The target, an RNase H type-1 domain-containing protein from an unclassified Curtobacterium: MTLLDGILWVEVDDRHWEGSSGQVLVGIVSWEDGYAVRSTGGEVRGTHSTLDSAKAQLEGWIRWLDSNSTR

The starting design, a 79-residue minibinder: SEAERIIRLINRVVRRTYFDIQLILRVIERNLEKIEESPEEAERIKKRIKRQIRQARRVLEEARNMIEELLEELEEALQ

Here is the predicted structure of the unmutated complex.
């Protein structure tokens, strides 16, 4: 069994989603003319046509950070 | 020991589940307040809250399955 990896995404309203890992907010997605994803520190920024791809961008970055910062 | 490792894993699942549920509940509370502020949006907001409740149930079910599996491993480690 792997640990509970990944980001919990919670829809705050129709246009905003918050992603957290444990107690830490790691990023958000917002919608205006597409899905904009941004990490809390600004390291990730992107615009996507689907919510899933916006989430995936941040999720991939978090996995990359986890594999590199534990080493 | 193997038993101590399993207990630490269970504790991690419990802590993650607690924080995930707490976050979902805080978002539900904010949405309940929005119903009073915007009664014309009440049906849409209630549907969102229902999705959030389903999300919380999924978190609990995943946690339950993980902990049950780990408890079985713990019992085996004691033999």
């Amino acid at each position: 069994m792997t640990l509970l990896d990944g980001i919990l995404w919670v829809e705050v309203d129709d246009r905003h989603w918050e992603g957290s890992s444990g107690q830490v907010l790691v990023g958000i997605v917002s919608w205006e003319d597409g899905y904009a994803v941004r990490s809390t520190g600004g390291e990730v920024r992107g615009t996507h046509s689907t919510l899933d791809s916006a989430k995936a961008q941040l999720e991939g970055w978090i996995r990359w950070l986890d594999s590199n910062s534990t080493r | 020991s193997e038993a101590e490792r399993i207990i630490r894993l269970i504790n991690r699942v419990v802590r993650r589940t607690y924080f995930d549920i707490q976050l979902i509940l805080r978002v539900i509370e904010r949405n309940l307040e929005k119903i009073e502020e915007s009664p014309e949006e009440a049906e849409r907001i209630k549907k969102r809250i229902k999705r959030q409740i389903r999300q919380a149930r999924r978190v609990l079910e995943e946690a339950r399955n993980m902990i049950e599996e780990l408890l079985e491993e713990l019992e085996e480690a004691l033999q």

The site ran from the target's N-terminal loop across neighbouring strands. Target M1, L3, L4, L8 and V10 made one end hydrophobic, while E11, D13, D14 and E18 made the other acidic, with backbone available for hydrogen bonding along the way. The binder laid two helices over this surface.

All structures and effects on binding described here were computed, not measured. Each variant was made from the best design so far, the template, and compared with it.

## Variant 1: R16N

R16N made the design far less likely to bind, by the model. From helix 1, binder R16 had hydrogen-bonded to the backbone of target L4 and G6. The variant could not be placed with confidence, but asparagine was probably too short to reach that loop.

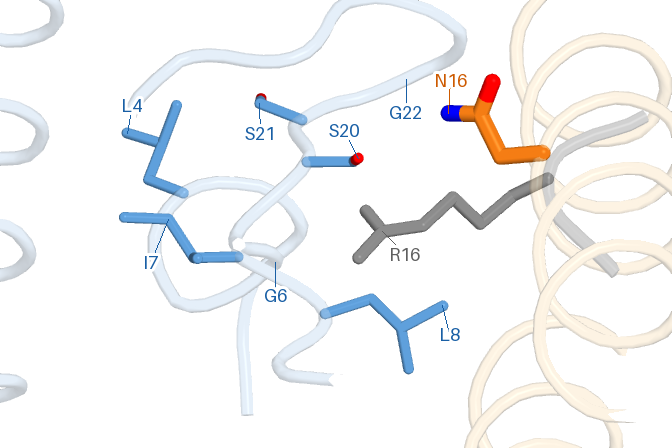
R16N beside target L4, G6 and S20 to G22, with the old side chain in gray, the new one in orange and target residues in blue. These views use one predicted model apiece and draw its polar contacts as dashes; the discussion ignores those that don't recur across predictions.

## Variant 2: M66S

With M66S, predicted binding became less likely. Binder M66, on helix 2, had rested against target M1 and L4. A small, polar serine presumably left those hydrophobic side chains poorly covered.

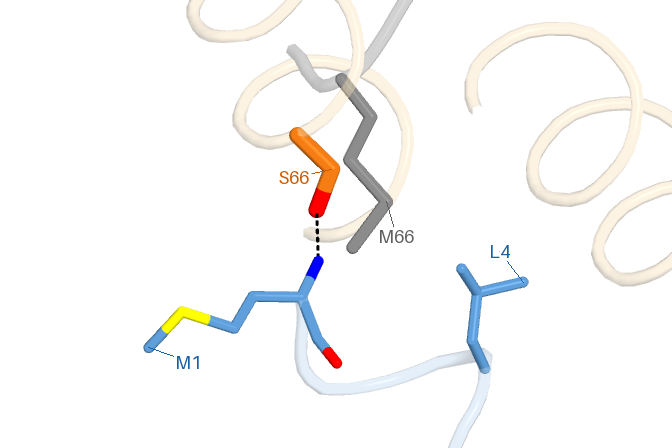
M66S with target M1 and L4.

## Variant 3: R48N/Q55M/E62L

The model judged R48N/Q55M/E62L much less likely to bind. On helix 2, binder R48 had formed salt bridges with target E11 and D14, Q55 had hydrogen-bonded to the backbone of target W9, and E62 had no steady partner. No reliable pose emerged, and this variant alone could not apportion the loss.

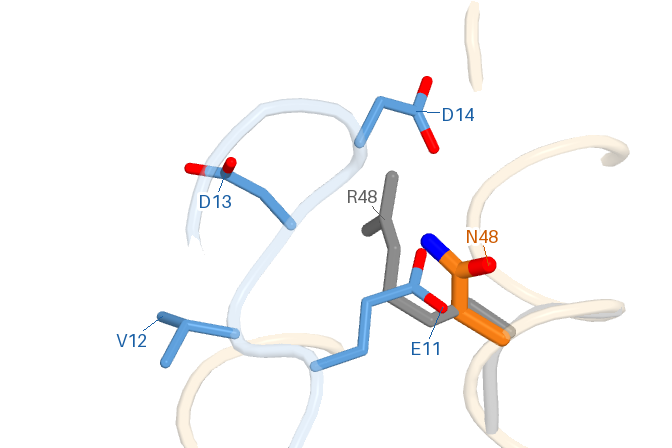
R48N from this variant, laid onto the template's pose beside target E11 to D14.

## Variant 4: R48E

R48E sharply lowered the modelled likelihood of binding. Besides making its salt bridges, the binder's arginine had lain along target E11 and D13. Glutamate would bring a negative charge into this cluster of carboxylates, probably turning attraction into repulsion.

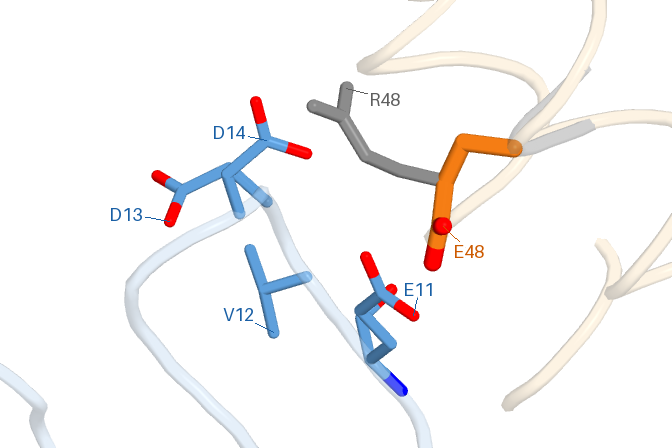
R48E superimposed on the template's pose, with target E11 to D14.

## Variant 5: R30H

Binding was far less likely with R30H, according to the model. Binder R30, on helix 1, had made a salt bridge with target E18. Histidine, being shorter and mostly neutral, probably could not maintain that pairing.

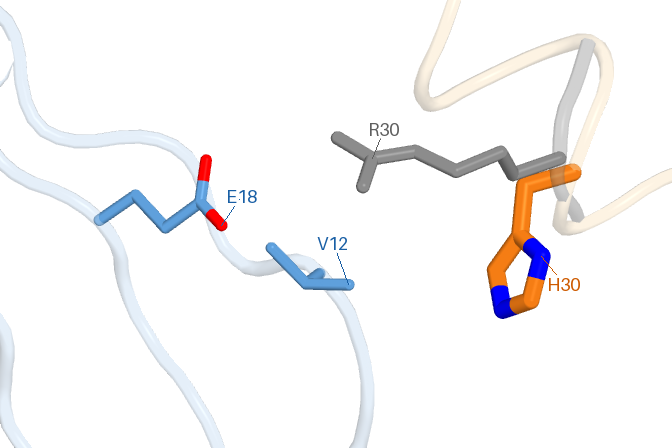
R30H near target V12 and E18.

## Variant 6: R48A

R48A was predicted to be much less likely to bind. Alanine could offer nothing like the arginine's salt bridges to target E11 and D14, but neither would it repel them. This suggested that losing the arginine was costly in itself.

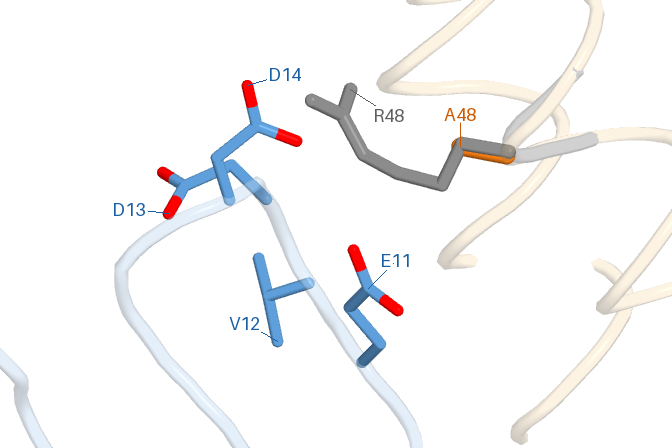
R48A laid onto the template's pose, facing target E11 to D14.

## Variant 7: R48N

On its own, R48N left the design far less likely to bind in the model. A side chain that could hydrogen-bond, but lacked arginine's charge and reach, apparently did not satisfy target E11 and D14. This substitution could have accounted for the loss in variant 3, though that did not clear its companions.

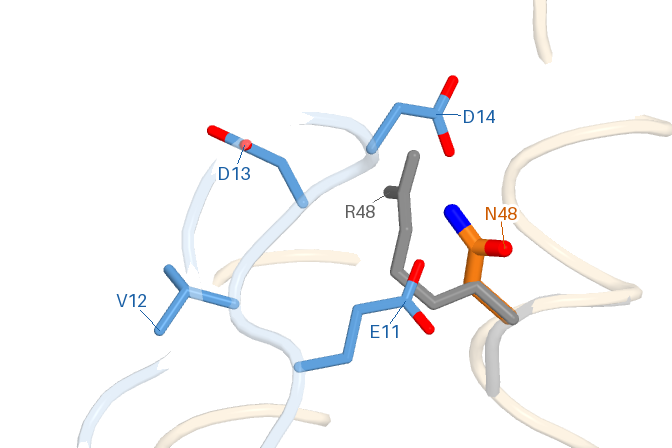
The single substitution R48N on the template's pose, with target E11 to D14.

## Variant 8: R30D

The computed chance of binding fell steeply with R30D. Aspartate replaced the salt-bridge partner of target E18 with a short side chain of like charge. Together with R30H, this pointed to a need for a long, positive residue here.

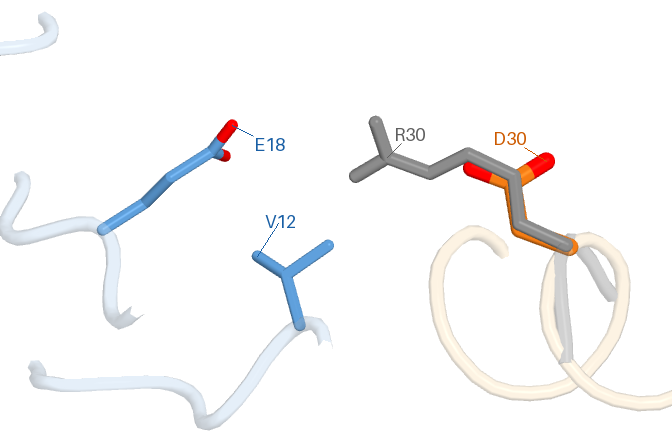
R30D overlaid on the template's pose, near target V12 and E18.

## Variant 9: Q55I

Q55I was less likely to bind, by the model. The amide of binder Q55 had hydrogen-bonded to the target strand's backbone at W9, which an isoleucine side chain cannot do. That loss was a plausible cause, although there was no dependable pose to confirm it.

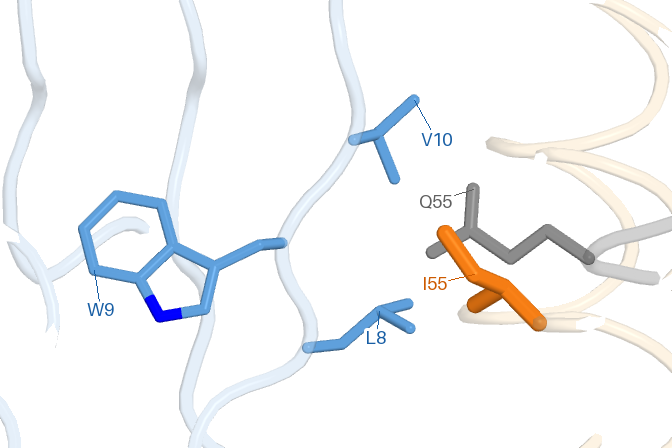
Q55I alongside target L8, W9 and V10.

## Variant 10: Q52L

Q52L was more likely to bind, by the model, and became the template. On helix 2, binder Q52 had hydrogen-bonded to the backbone of target E11, whereas leucine only grazed target V10 and E11. The salt bridge from binder K34 to target D13 also disappeared. These contacts did not explain the gain, though leucine's preference for helices may have contributed.

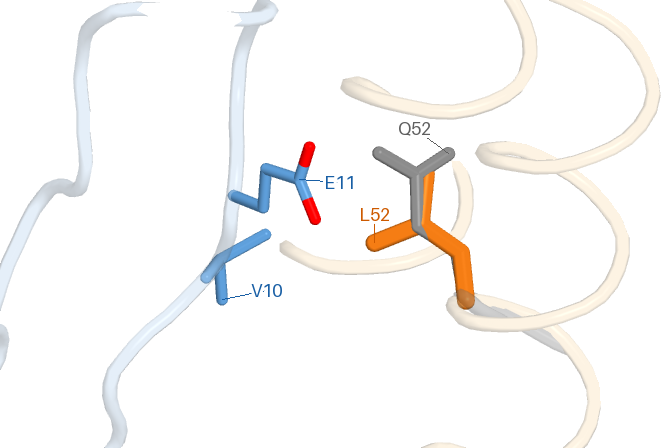
Q52L alongside target V10 and E11.

## Variant 11: F19L/I24Y/R48H

F19L/I24Y/R48H made predicted binding far less likely. In the template, binder F19 had leaned on target Q23, I24 had brushed target L8 and V10, and R48 had paired with target E11 and D14. Earlier variants made the missing arginine the obvious suspect, but the helix 1 substitutions could also have mattered.

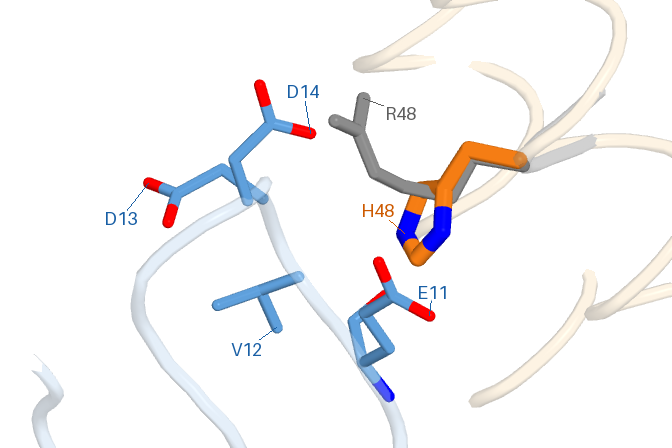
R48H from this variant, placed on the template's pose by target E11 to D14.

## Variant 12: D20Y

The model found D20Y far more likely to bind, and it was carried forward. Binder D20, on helix 1, had contacted only target L8. Tyrosine settled against target L3, L8, S20 and G22, and hydrogen-bonded to the backbone of S20 and G22. A ring tipped with a hydroxyl probably suited this mix of leucines and exposed backbone better than a short carboxylate did.

Contacts shifted along the helix as well. Binder L9 now met target L4, and binder V13 met target L3. A hydrogen bond to the backbone of target L4 came from binder R12 instead of R16.

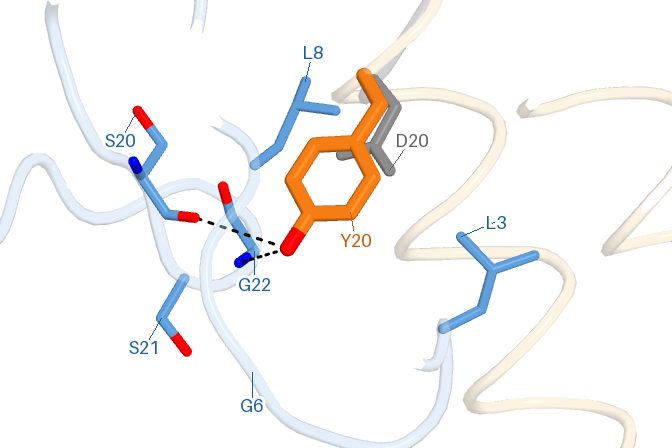
D20Y among target L3, L8, S20 and G22.

## Variant 13: L23F/E62M/E73R

L23F/E62M/E73R raised the predicted likelihood of binding, and all three substitutions entered the template. Binder L23 had touched target V10, while the larger phenylalanine spread across V10, E18 and S20. On helix 2, binder E62 had come to lie against target L3, and methionine extended that contact to M1 and T2. Binder position 73 had no steady partner before or after, and binder V27 gained contact with target V12. Broader nonpolar coverage was a reasonable explanation, but no single substitution could be credited.

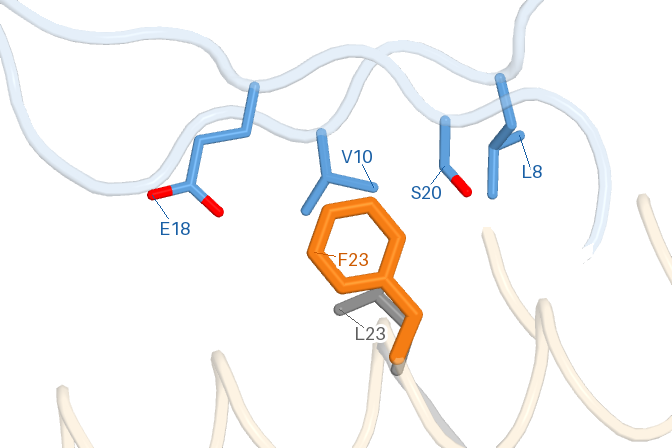
L23F with target L8, V10, E18 and S20.

## Variant 14: F19L/I24L/N31Y

With F19L/I24L/N31Y, the design was much less likely to bind in the model. Binder F19 and I24 had sat against target Q23 and L8 respectively, and N31 had hydrogen-bonded to the backbone of target V12. A bulky tyrosine may have broken that bond, or the leucines may have fitted less well. No trustworthy pose emerged, and the effects could not be separated.

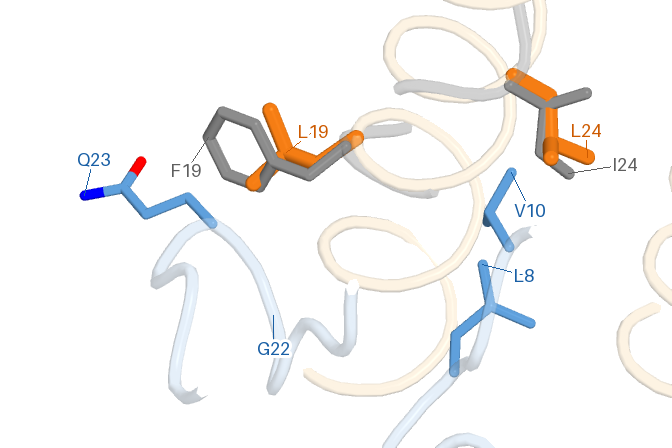
F19L and I24L laid onto the template's pose, with target L8, V10, G22 and Q23.

## Variant 15: T17V

T17V greatly reduced the modelled chance of binding. Threonine and valine alike only skimmed target L3 from helix 1, yet binder L9, V13 and R16 lost their contacts with target L4, L3 and D5 respectively. Exchanging a hydroxyl for a methyl may have altered how the helix sat against the N-terminal loop. The residue's own contacts did not explain so large an effect.

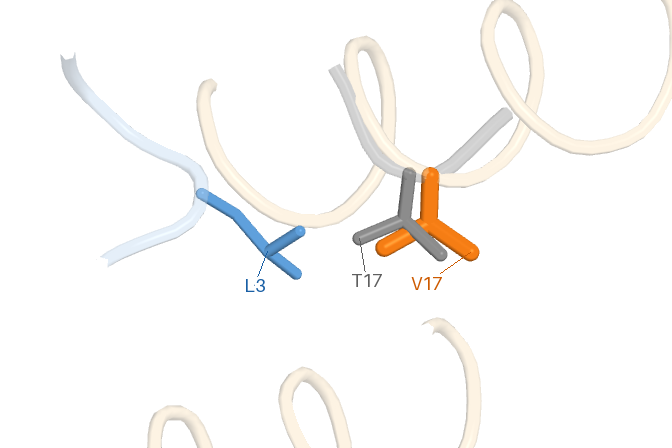
T17V next to target L3.

## Variant 16: V13I

V13I left the design about as likely to bind as before, by the model, and was not kept. Both side chains lay against target L3 and L4, so this spot on helix 1 seemed to accept an extra carbon without profiting from it.

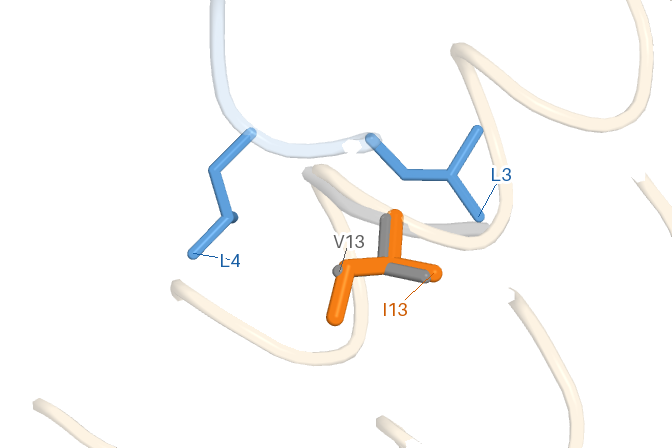
V13I next to target L3 and L4.

## Variant 17: Y20G/K34E/Q55R

Predicted binding was far less likely after Y20G/K34E/Q55R. Glycine removed the ring that had nestled among target L3, L8, S20 and G22, and may have destabilized helix 1. K34E reversed a charge that was again paired with target D13, and Q55R replaced the amide bonded to the backbone of target W9. Any of these could have contributed.

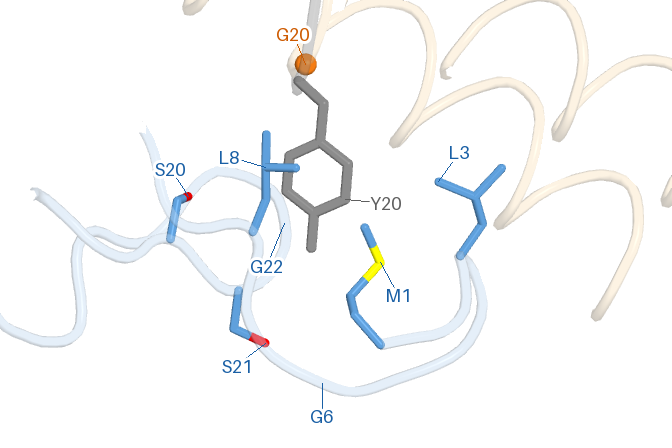
Y20G from this variant on the template's pose, surrounded by target L3, L8, S20 and G22.

## Variant 18: R48M

R48M came out much less likely to bind in the model. Methionine kept contact with target D13, but lost the packing against E11 and the salt bridges to E11 and D14. Contacts also rearranged farther away, around binder R16, F19 and Y20. Since even a long, flexible side chain could not stand in for arginine, the positive charge was probably what mattered.

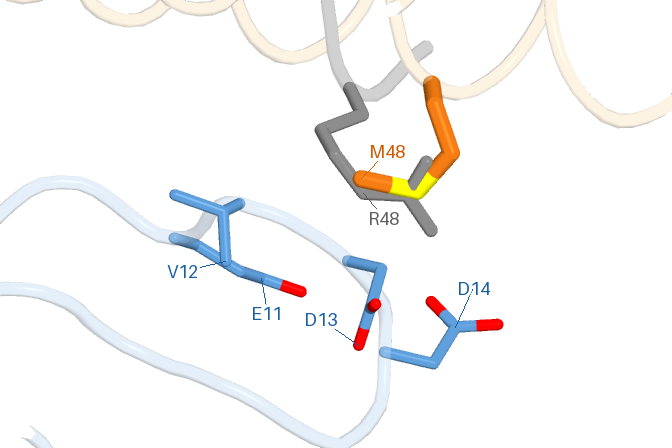
R48M beside target E11 to D14.

## Variant 19: R12Y/R30E/R51H

By the model, R12Y/R30E/R51H was far less likely to bind. Binder R12 had lain against target L4 and hydrogen-bonded to its backbone, while R30 and R51 had formed salt bridges with target E18 and E11 respectively. The variant found no convincing pose. The result agreed with earlier losses at position 30, leaving the separate roles of R12 and R51 unresolved.

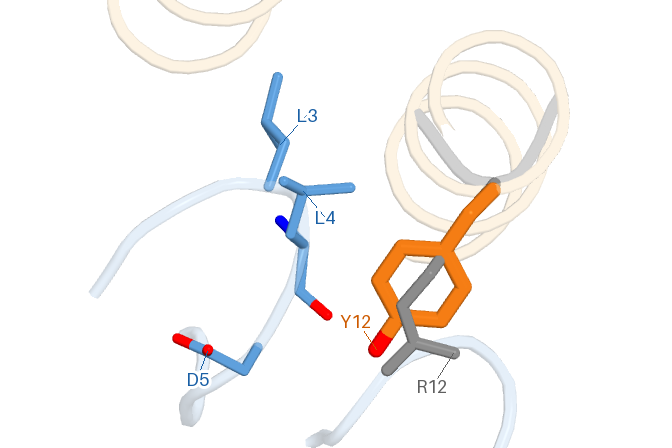
R12Y from this variant overlaid on the template's pose, with target L3, L4 and D5.

## The final design and what the target favored

The best design was variant 13, which carried D20Y/L23F/Q52L/E62M/E73R and was predicted to be far more likely to bind than the start.

Its sequence: SEAERIIRLINRVVRRTYFYIQFILRVIERNLEKIEESPEEAERIKKRIKRLIRQARRVLEMARNMIEELLERLEEALQ

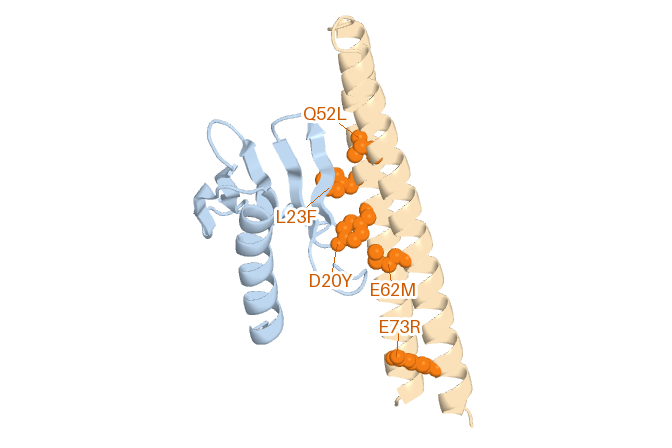
The whole final complex, with the target in pale blue, the binder in pale orange and side chains that differ from the start as orange spheres.

At the acidic end of the site, the predictions favored long, positive side chains: binder R48 against target E11 and D14, and binder R30 against target E18. Every replacement tried at either position, neutral or acidic, cost heavily. Binder K34, R44 and R51 added salt bridges, though none was tested alone.

Over the hydrophobic end and the strands, they favored broad nonpolar contact. The clearest gain came from tyrosine at binder position 20, which both covered target leucines and hydrogen-bonded to backbone. Binder F23 and M62 widened the coverage within a beneficial set of substitutions, methionine was preferred to serine at 66, and either valine or isoleucine served at 13.

The predictions also favored keeping binder R16 and Q55, whose side chains reached target backbone, although leucine did better than a hydrogen-bonding glutamine at 52. The changes to avoid were removing positive charge at binder positions 30 and 48, shortening the side chains at 16 and 66, and putting β-branched hydrophobic residues in place of T17 or Q55.